A phenylalanine in a loop marks one edge of an otherwise largely helical site on the ribosomal processing cysteine protease Prp from Clostridia, the target of this 65-residue minibinder. All structures and binding effects described here come from computation, and none is an experimental result.

Target sequence: MRSNGTTVAFYKRSDGMLVGYKAQGHSDYADAGSDIVCAAVSALTQATANGITKILKAPARYSQNDRDAVLELRLSDACSDDLVDRAQLLFETLLQAVQSIQADFPQNVRVIFKEWR

Starting binder sequence: EEEEEEEEEEEEEYAYEILMLAEIAKAYKSGKKEEAKKLIEEFLDNIKNPDIKKFFERHLYIFLQ

A model of the two together, with the target as the first chain:
Amino acid sequence: MRSNGTTVAFYKRSDGMLVGYKAQGHSDYADAGSDIVCAAVSALTQATANGITKILKAPARYSQNDRDAVLELRLSDACSDDLVDRAQLLFETLLQAVQSIQADFPQNVRVIFKEWR
Amino acid sequence: EEEEEEEEEEEEEYAYEILMLAEIAKAYKSGKKEEAKKLIEEFLDNIKNPDIKKFFERHLYIFLQ
Repeated sequence: MRSNGTTVAFYKRSDGMLVGYKAQGHSDYADAGSDIVCAAVSALTQATANGITKILKAPARYSQNDRDAVLELRLSDACSDDLVDRAQLLFETLLQAVQSIQADFPQNVRVIFKEWR
Repeated sequence: EEEEEEEEEEEEEYAYEILMLAEIAKAYKSGKKEEAKKLIEEFLDNIKNPDIKKFFERHLYIFLQ
């Protein structure tokens, strides 16, 4: 009856560029031992945020709310066009990774797109 | 220049590491835990940056259960 699983939303700018994402869990029990997909998505989204902020060193807002199982990253408006272009590799990689999981486990992960503003 | 090319290679290598994490998780969820364990070992052995390696070690612990 209740929705279980993780939703990963990707934010698209009007020109089609990916500029962020938000992962939100819906598990009634947030124990990583019984919901491996949720743990995998959490690791993937954190790895991507690490790549954006530490490897590309792109200015971004990163937020995490453990109570609601929410993890969100958004590139800053201050990001140069070059950094936005380079971030596409990491955003598209995360998208491919979560879509790959969704293909095998569609009841555990759902990918959606949202327009940025 | 040479520094710019190294940054692109680092980014591409990291992207591959992200995709491998997804493959590990899928193998584990599918009940292929020995395959997942082998993937984890190969994955971690191929990570050169110690801070990145430590990050993935921390997150992969759960897939060794």

That phenylalanine is target F105. Binder helix 1 runs from it across target A97, T93 and A47 to I55, L56 and R86, while binder helix 3 lies against target I36, A43 and Q46. Each candidate mutates the incumbent, the best design so far, and is compared with it.

The first candidate is F55L, in binder helix 3, where the phenylalanine rests on target Q46 and A47. It ranks lower than the starting design. Leucine keeps both contacts and adds target A43, but binder I18, L21 and A22 each give up a neighbor as helix 1 repacks. That rearrangement may offset the local gain, though the contacts do not settle the matter.

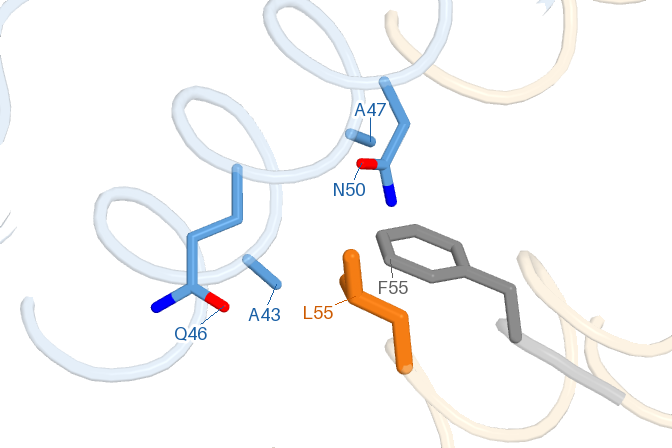
F55L beside target A43, Q46, A47 and N50, with the old side chain in gray, the new one in orange and target residues in blue. Throughout, dashed lines are the polar contacts of just the one model drawn; the text follows the consensus of the predictions, so the two can differ.

K29A shortens a helix 1 lysine that lies against target V37 and F105. The mutation is predicted to stabilize the complex, and this candidate becomes the incumbent. Alanine retains only F105, while binder A25 meets target A40 and binder H59 gains a hydrogen bond to target Q46. Removing a long, charged side chain from a nonpolar corner probably lets the helices settle.

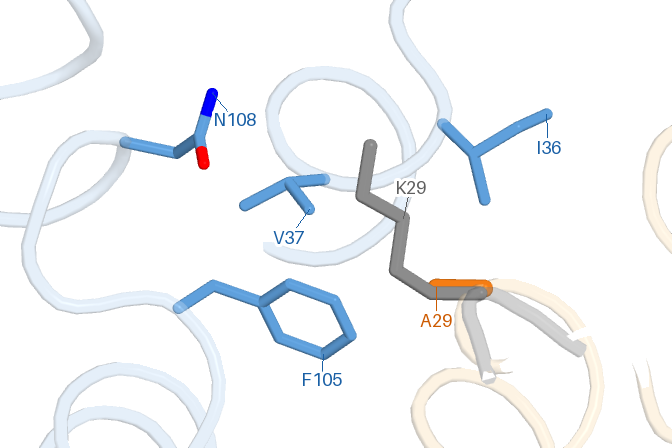
K29A with target I36, V37, F105 and N108.

L19I and K26R come together in helix 1. L19 covers target T93, Q96 and A97, and K26 hydrogen-bonds to target S100 and touches I101. The pair is far inferior by the score. Arginine forms a salt bridge with target D104 but loses the hydrogen bond, and isoleucine touches only T93. Branching close to the backbone may cost isoleucine the reach of leucine, although either mutation could be responsible.

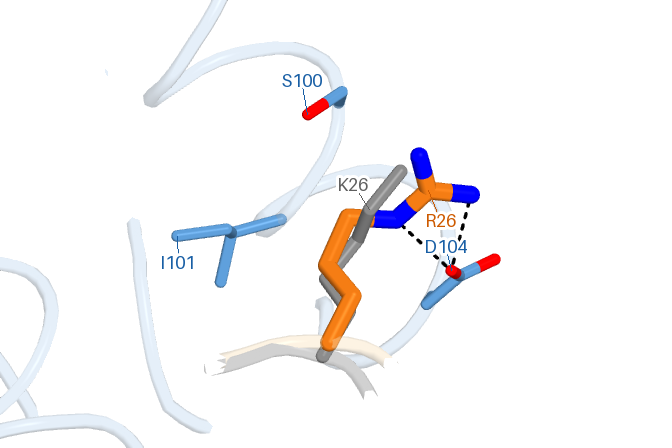
K26R with target S100, I101 and D104.

The next candidate combines Y14L and F55E. In helix 1, Y14 lies on target A47, G51 and I55 and hydrogen-bonds to N50 and the A47 backbone; binder F55 contacts target Q46, A47 and N50. This design is predicted to bind more tightly, and both mutations are kept. L14 gives up the hydrogen bonds and sits between target A47 and L90, while E55 stays on Q46 and A47. Leucine may fit the nonpolar recess better and glutamate may suit the polar rim, but their contributions cannot be separated.

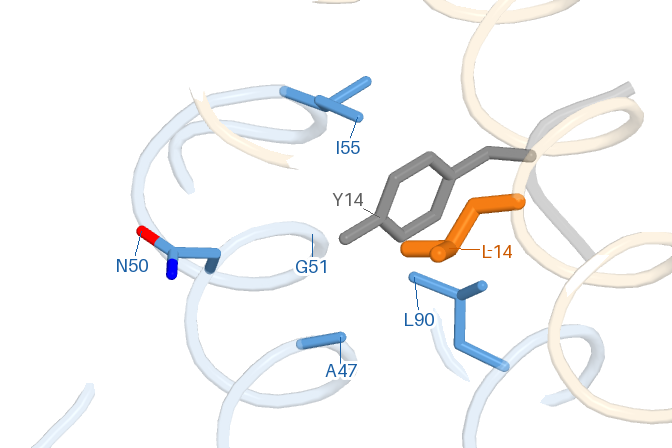
Y14L with target A47, N50, G51, I55 and L90.

F43M alters binder helix 2, at a residue with no persistent contact with the target. The candidate ranks much lower. Methionine also stays clear of the target, yet contacts shift along both binding helices, with binder L21 leaving target A40 and binder F56 leaving target A43. The aromatic ring plausibly supports the core that holds those helices in place.

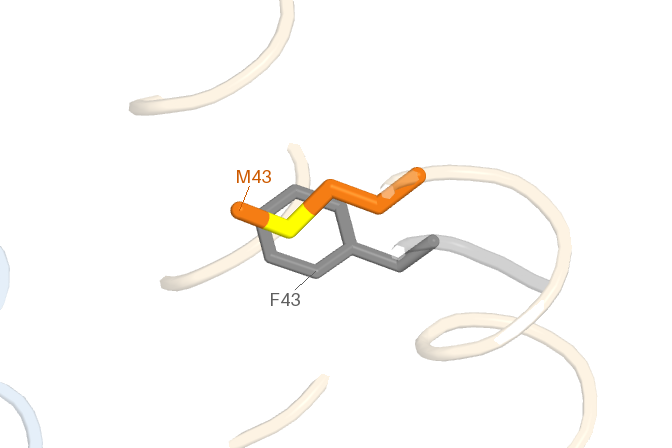
F43M in the binder, with no target residue near enough to be drawn.

A15G and R58N change a helix 1 alanine nestled against target L89 and T93 and a helix 3 arginine that hydrogen-bonds to target Q46. Together they are predicted to be strongly deleterious. The binder can no longer be placed reliably, so there are no new contacts to read. Glycine tends to weaken a helix and asparagine is much shorter than arginine, and either could matter.

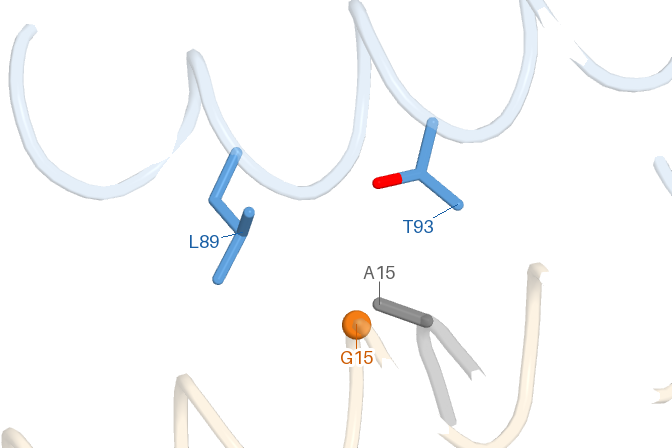
A15G with target L89 and T93.

A25V is paired with K26Q. Binder A25 only grazes target I36 and A40, whereas K26 now lies along target S100, I101, D104 and F105 and hydrogen-bonds to S100. The result is inferior by the score. Valine adds just a faint contact with F105. Glutamine hydrogen-bonds to D104 and to both the side chain and backbone of S100, but leaves I101 and F105, so the extra polar bonds may not repay the lost nonpolar cover.

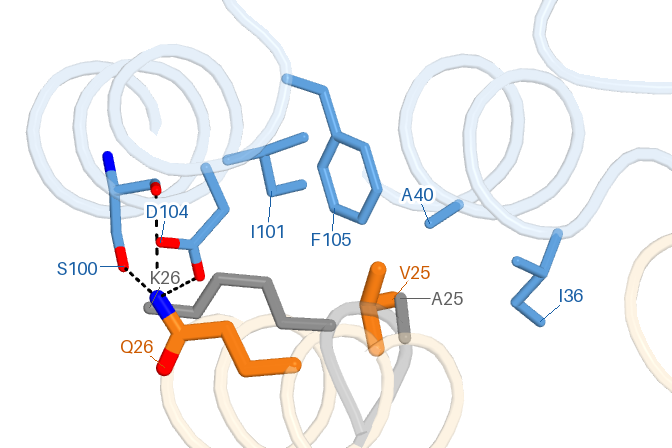
K26Q and A25V with target I36, A40, S100, I101, D104 and F105.

L19K and K26S replace the leucine on target T93 and Q96 and the lysine that spans target S100 to F105. They are predicted to destabilize the complex severely, and no dependable binding arrangement emerges. A charge at binder position 19 could be costly to bury, and serine is probably too short to cover the surface that K26 does.

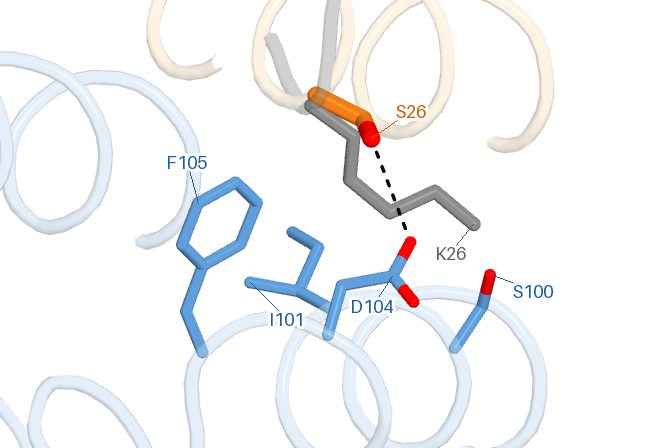
K26S with target S100, I101, D104 and F105.

Another candidate carries L14E, at the leucine between target A47 and L90, and R58Q, at the arginine bonded to target Q46. It ranks far below the incumbent, with the position of the binder left uncertain. Burying a carboxylate among nonpolar side chains is a likely penalty, though losing the arginine may contribute.

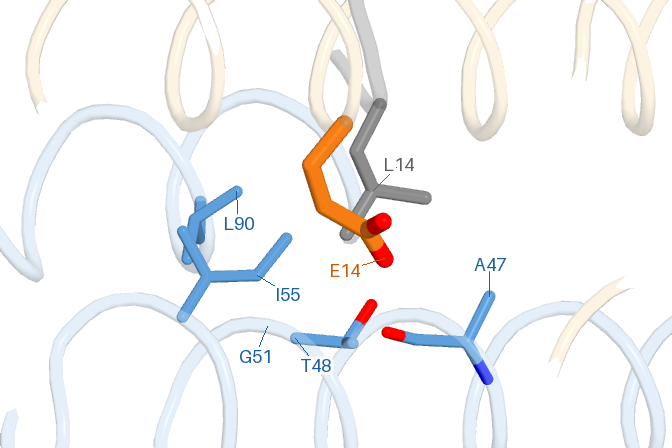
L14E with target A47, T48, G51, I55 and L90.

K26Q then appears alone, replacing the lysine along target S100, I101, D104 and F105. The complex is predicted to be much less stable. Glutamine again hydrogen-bonds to S100 and D104, this time keeping I101 and F105, while binder L21 loses target A40. Lost cover therefore cannot be the whole explanation, and lysine's positive charge near D104 may count. The milder drop with A25V hints that valine partly compensated.

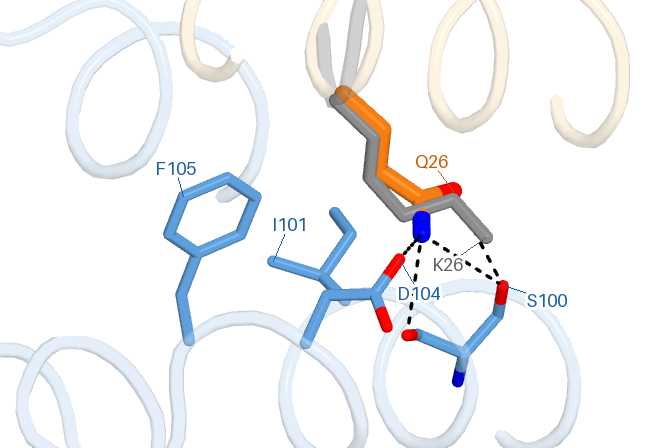
K26Q with target S100, I101, D104 and F105.

E10A and Y28F sit toward opposite ends of helix 1, where E10 leans on target I55 and Y28 on target I36. This candidate ranks lower. Alanine and phenylalanine keep the same partners, so the contacts leave the decline unexplained.

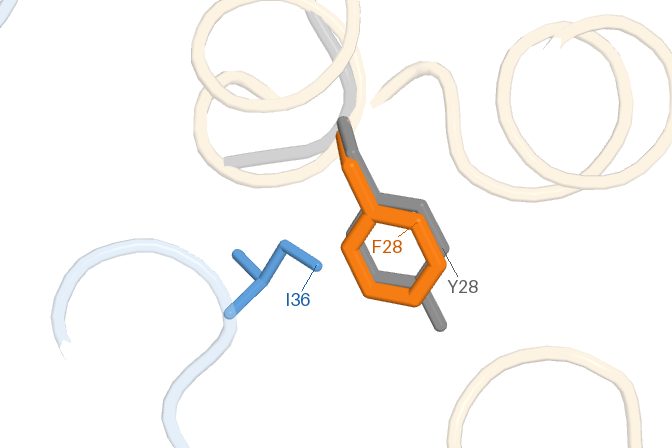
Y28F with target I36.

E11D shortens a glutamate lying on target L89 and L90, and the accompanying I18Y enlarges an isoleucine set against target L44 and T93. Predicted binding is far weaker, and the binder finds no well-defined placement. Tyrosine may be too large for the central groove, while aspartate favors helices less and holds its charge closer to the backbone.

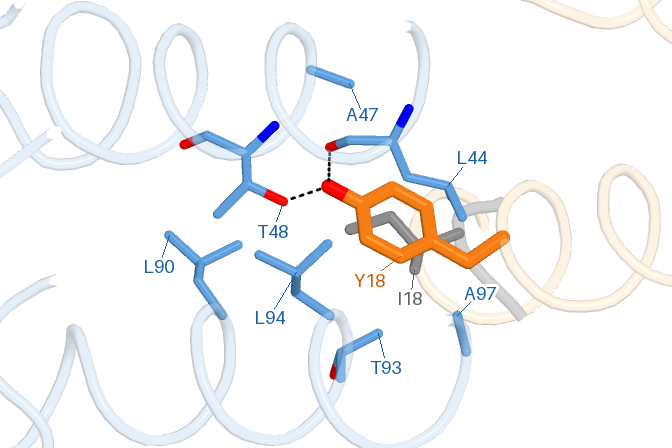
I18Y with target L44, A47, T48, L90, T93, L94 and A97.

E10R reverses the charge next to target I55, and R58Q again replaces the binder's hydrogen-bond partner for target Q46. The combination is predicted to be highly deleterious and yields no trustworthy model of the complex. Arginine at position 10 could be repelled by nearby target K54. Every candidate lacking R58 has fared this way, but each also carried another mutation, so its importance is only suggested.

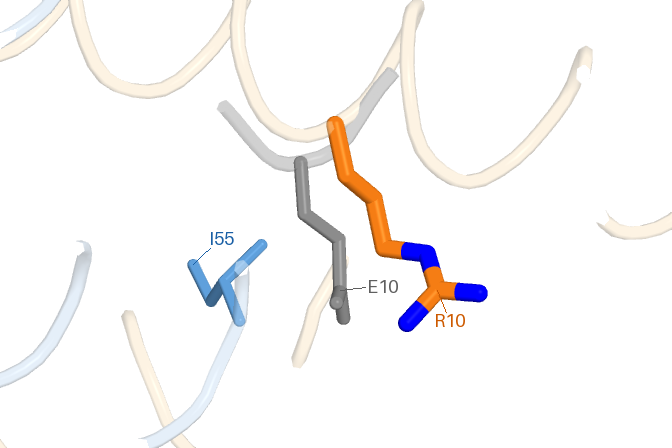
E10R with target I55.

L21W and F63L change a helix 1 leucine on target A40 and L44 and a helix 3 phenylalanine on target D35, I36 and A39. By the score, the candidate is greatly inferior. Tryptophan adds target A43 and a hydrogen bond to the A40 backbone, while L63 holds only I36. The large ring may crowd the interface, or the smaller residue at 63 may leave too much uncovered.

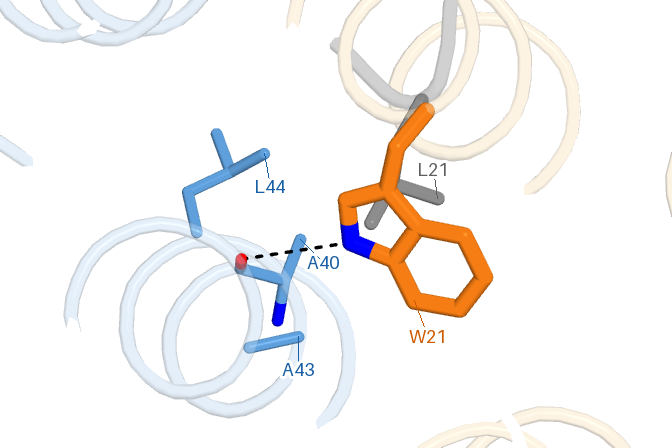
L21W with target A40, A43 and L44.

A29L enlarges the binder alanine that touches target F105. It is predicted to bind much more weakly. Leucine reaches target G33, I36 and V37 as well, but binder K26 loses its packing against target S100 and gains a salt bridge to D104. Since alanine also outranked lysine here, a long side chain probably wedges this end of the helix out of position, even when it is nonpolar.

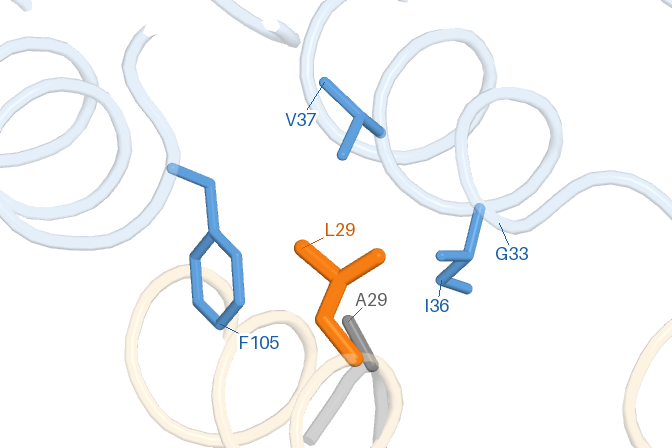
A29L with target G33, I36, V37 and F105.

E7M and E11L remove charges early in helix 1, where E7 forms salt bridges with target K57 and R86, and E11 lies on target L89 and L90. The pair is predicted to be beneficial and passes into the incumbent. Both new side chains contact target I55 and L56, L11 keeps L90, and binder E8 takes up a salt bridge with R86. The likely gain is nonpolar cover for a hydrophobic patch while R86 still has a partner, though neither mutation is tested alone.

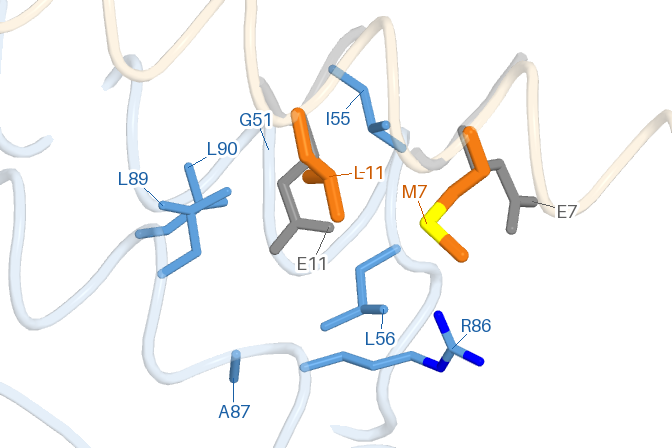
E11L and E7M with target G51, I55, L56, R86, A87, L89 and L90.

E1S changes the binder's first residue, which lies in a loop and has no lasting contact with the target. The candidate ranks higher, so the serine is carried forward. It makes no steady contact either. An effect on the start of the helix or on overall charge is possible, but the interface offers no explanation.

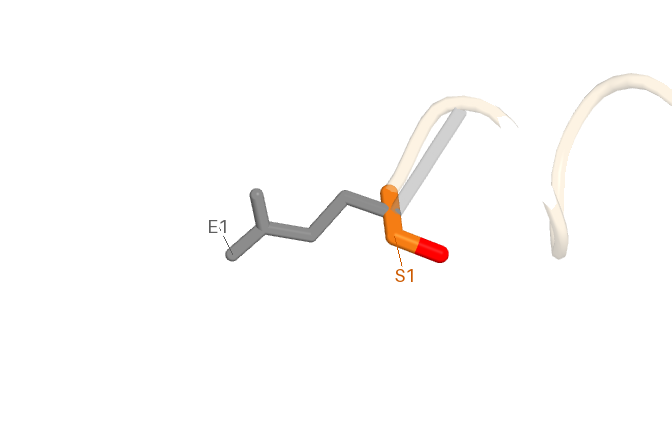
E1S in the binder, with no target residue within drawing range.

S30A replaces a helix 1 serine that just brushes target F105. The mutation is predicted to be neutral, and the incumbent stays. Alanine makes the same marginal contact, which suggests that the hydroxyl matters little at this edge.

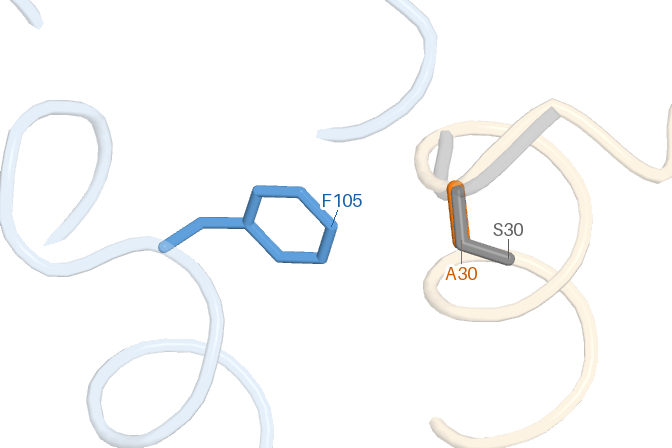
S30A with target F105.

E12V and F56L alter a helix 1 glutamate that skims target L89 and a helix 3 phenylalanine seated on target A43 and A47. This candidate ranks much lower. Valine remains peripheral, L56 keeps only a slight contact with A47, and binder D51 and F63 lose target K54 and G33, respectively. The flat ring probably covers the alanines better than leucine can, although valine's low helix propensity may also hurt.

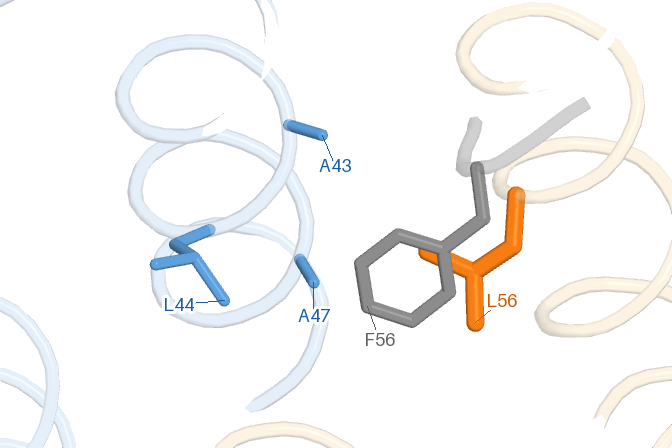
F56L with target A43, L44 and A47.

The best design overall is the E1S candidate, which also carries E7M, E11L, Y14L, K29A and F55E. It ranks far above the starting design, and its interface is predicted with confidence.

Final binder sequence: SEEEEEMEEELEELAYEILMLAEIAKAYASGKKEEAKKLIEEFLDNIKNPDIKKEFERHLYIFLQ

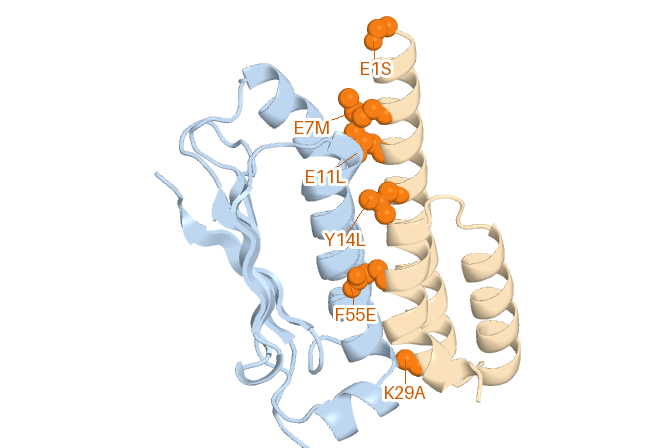
The final complex, with the target in pale blue, the binder in pale orange and the side chains that differ from the start as orange spheres.

For this target, the predictions favor a continuous nonpolar face on binder helix 1. M7 and L11 cover target I55 and L56, L14 lies between target A47 and L90, and I18, L19 and L21 fill the stretch around target L44 and T93. Small alanines at binder positions 15, 22 and 29 allow a close approach, the last against target F105. On helix 3, the preferred designs keep the rings of F56 on target A43 and A47 and F63 near target I36, with binder F43 probably supporting the fold.

At the rim, the predictions favor lysine at binder position 26 beside target S100 and D104. The best design also pairs E8 with target R86, E55 with target N50, and R58 and H59 with target Q46. The clearest things to avoid are a long side chain at 29, glutamine at 26 and methionine at 43. Paired mutations argue more tentatively against charges at 14 and 19, glycine at 15, large rings at 18 and 21, and replacing R58, F56 or F63. Added contacts or hydrogen bonds alone do not reliably improve predicted binding.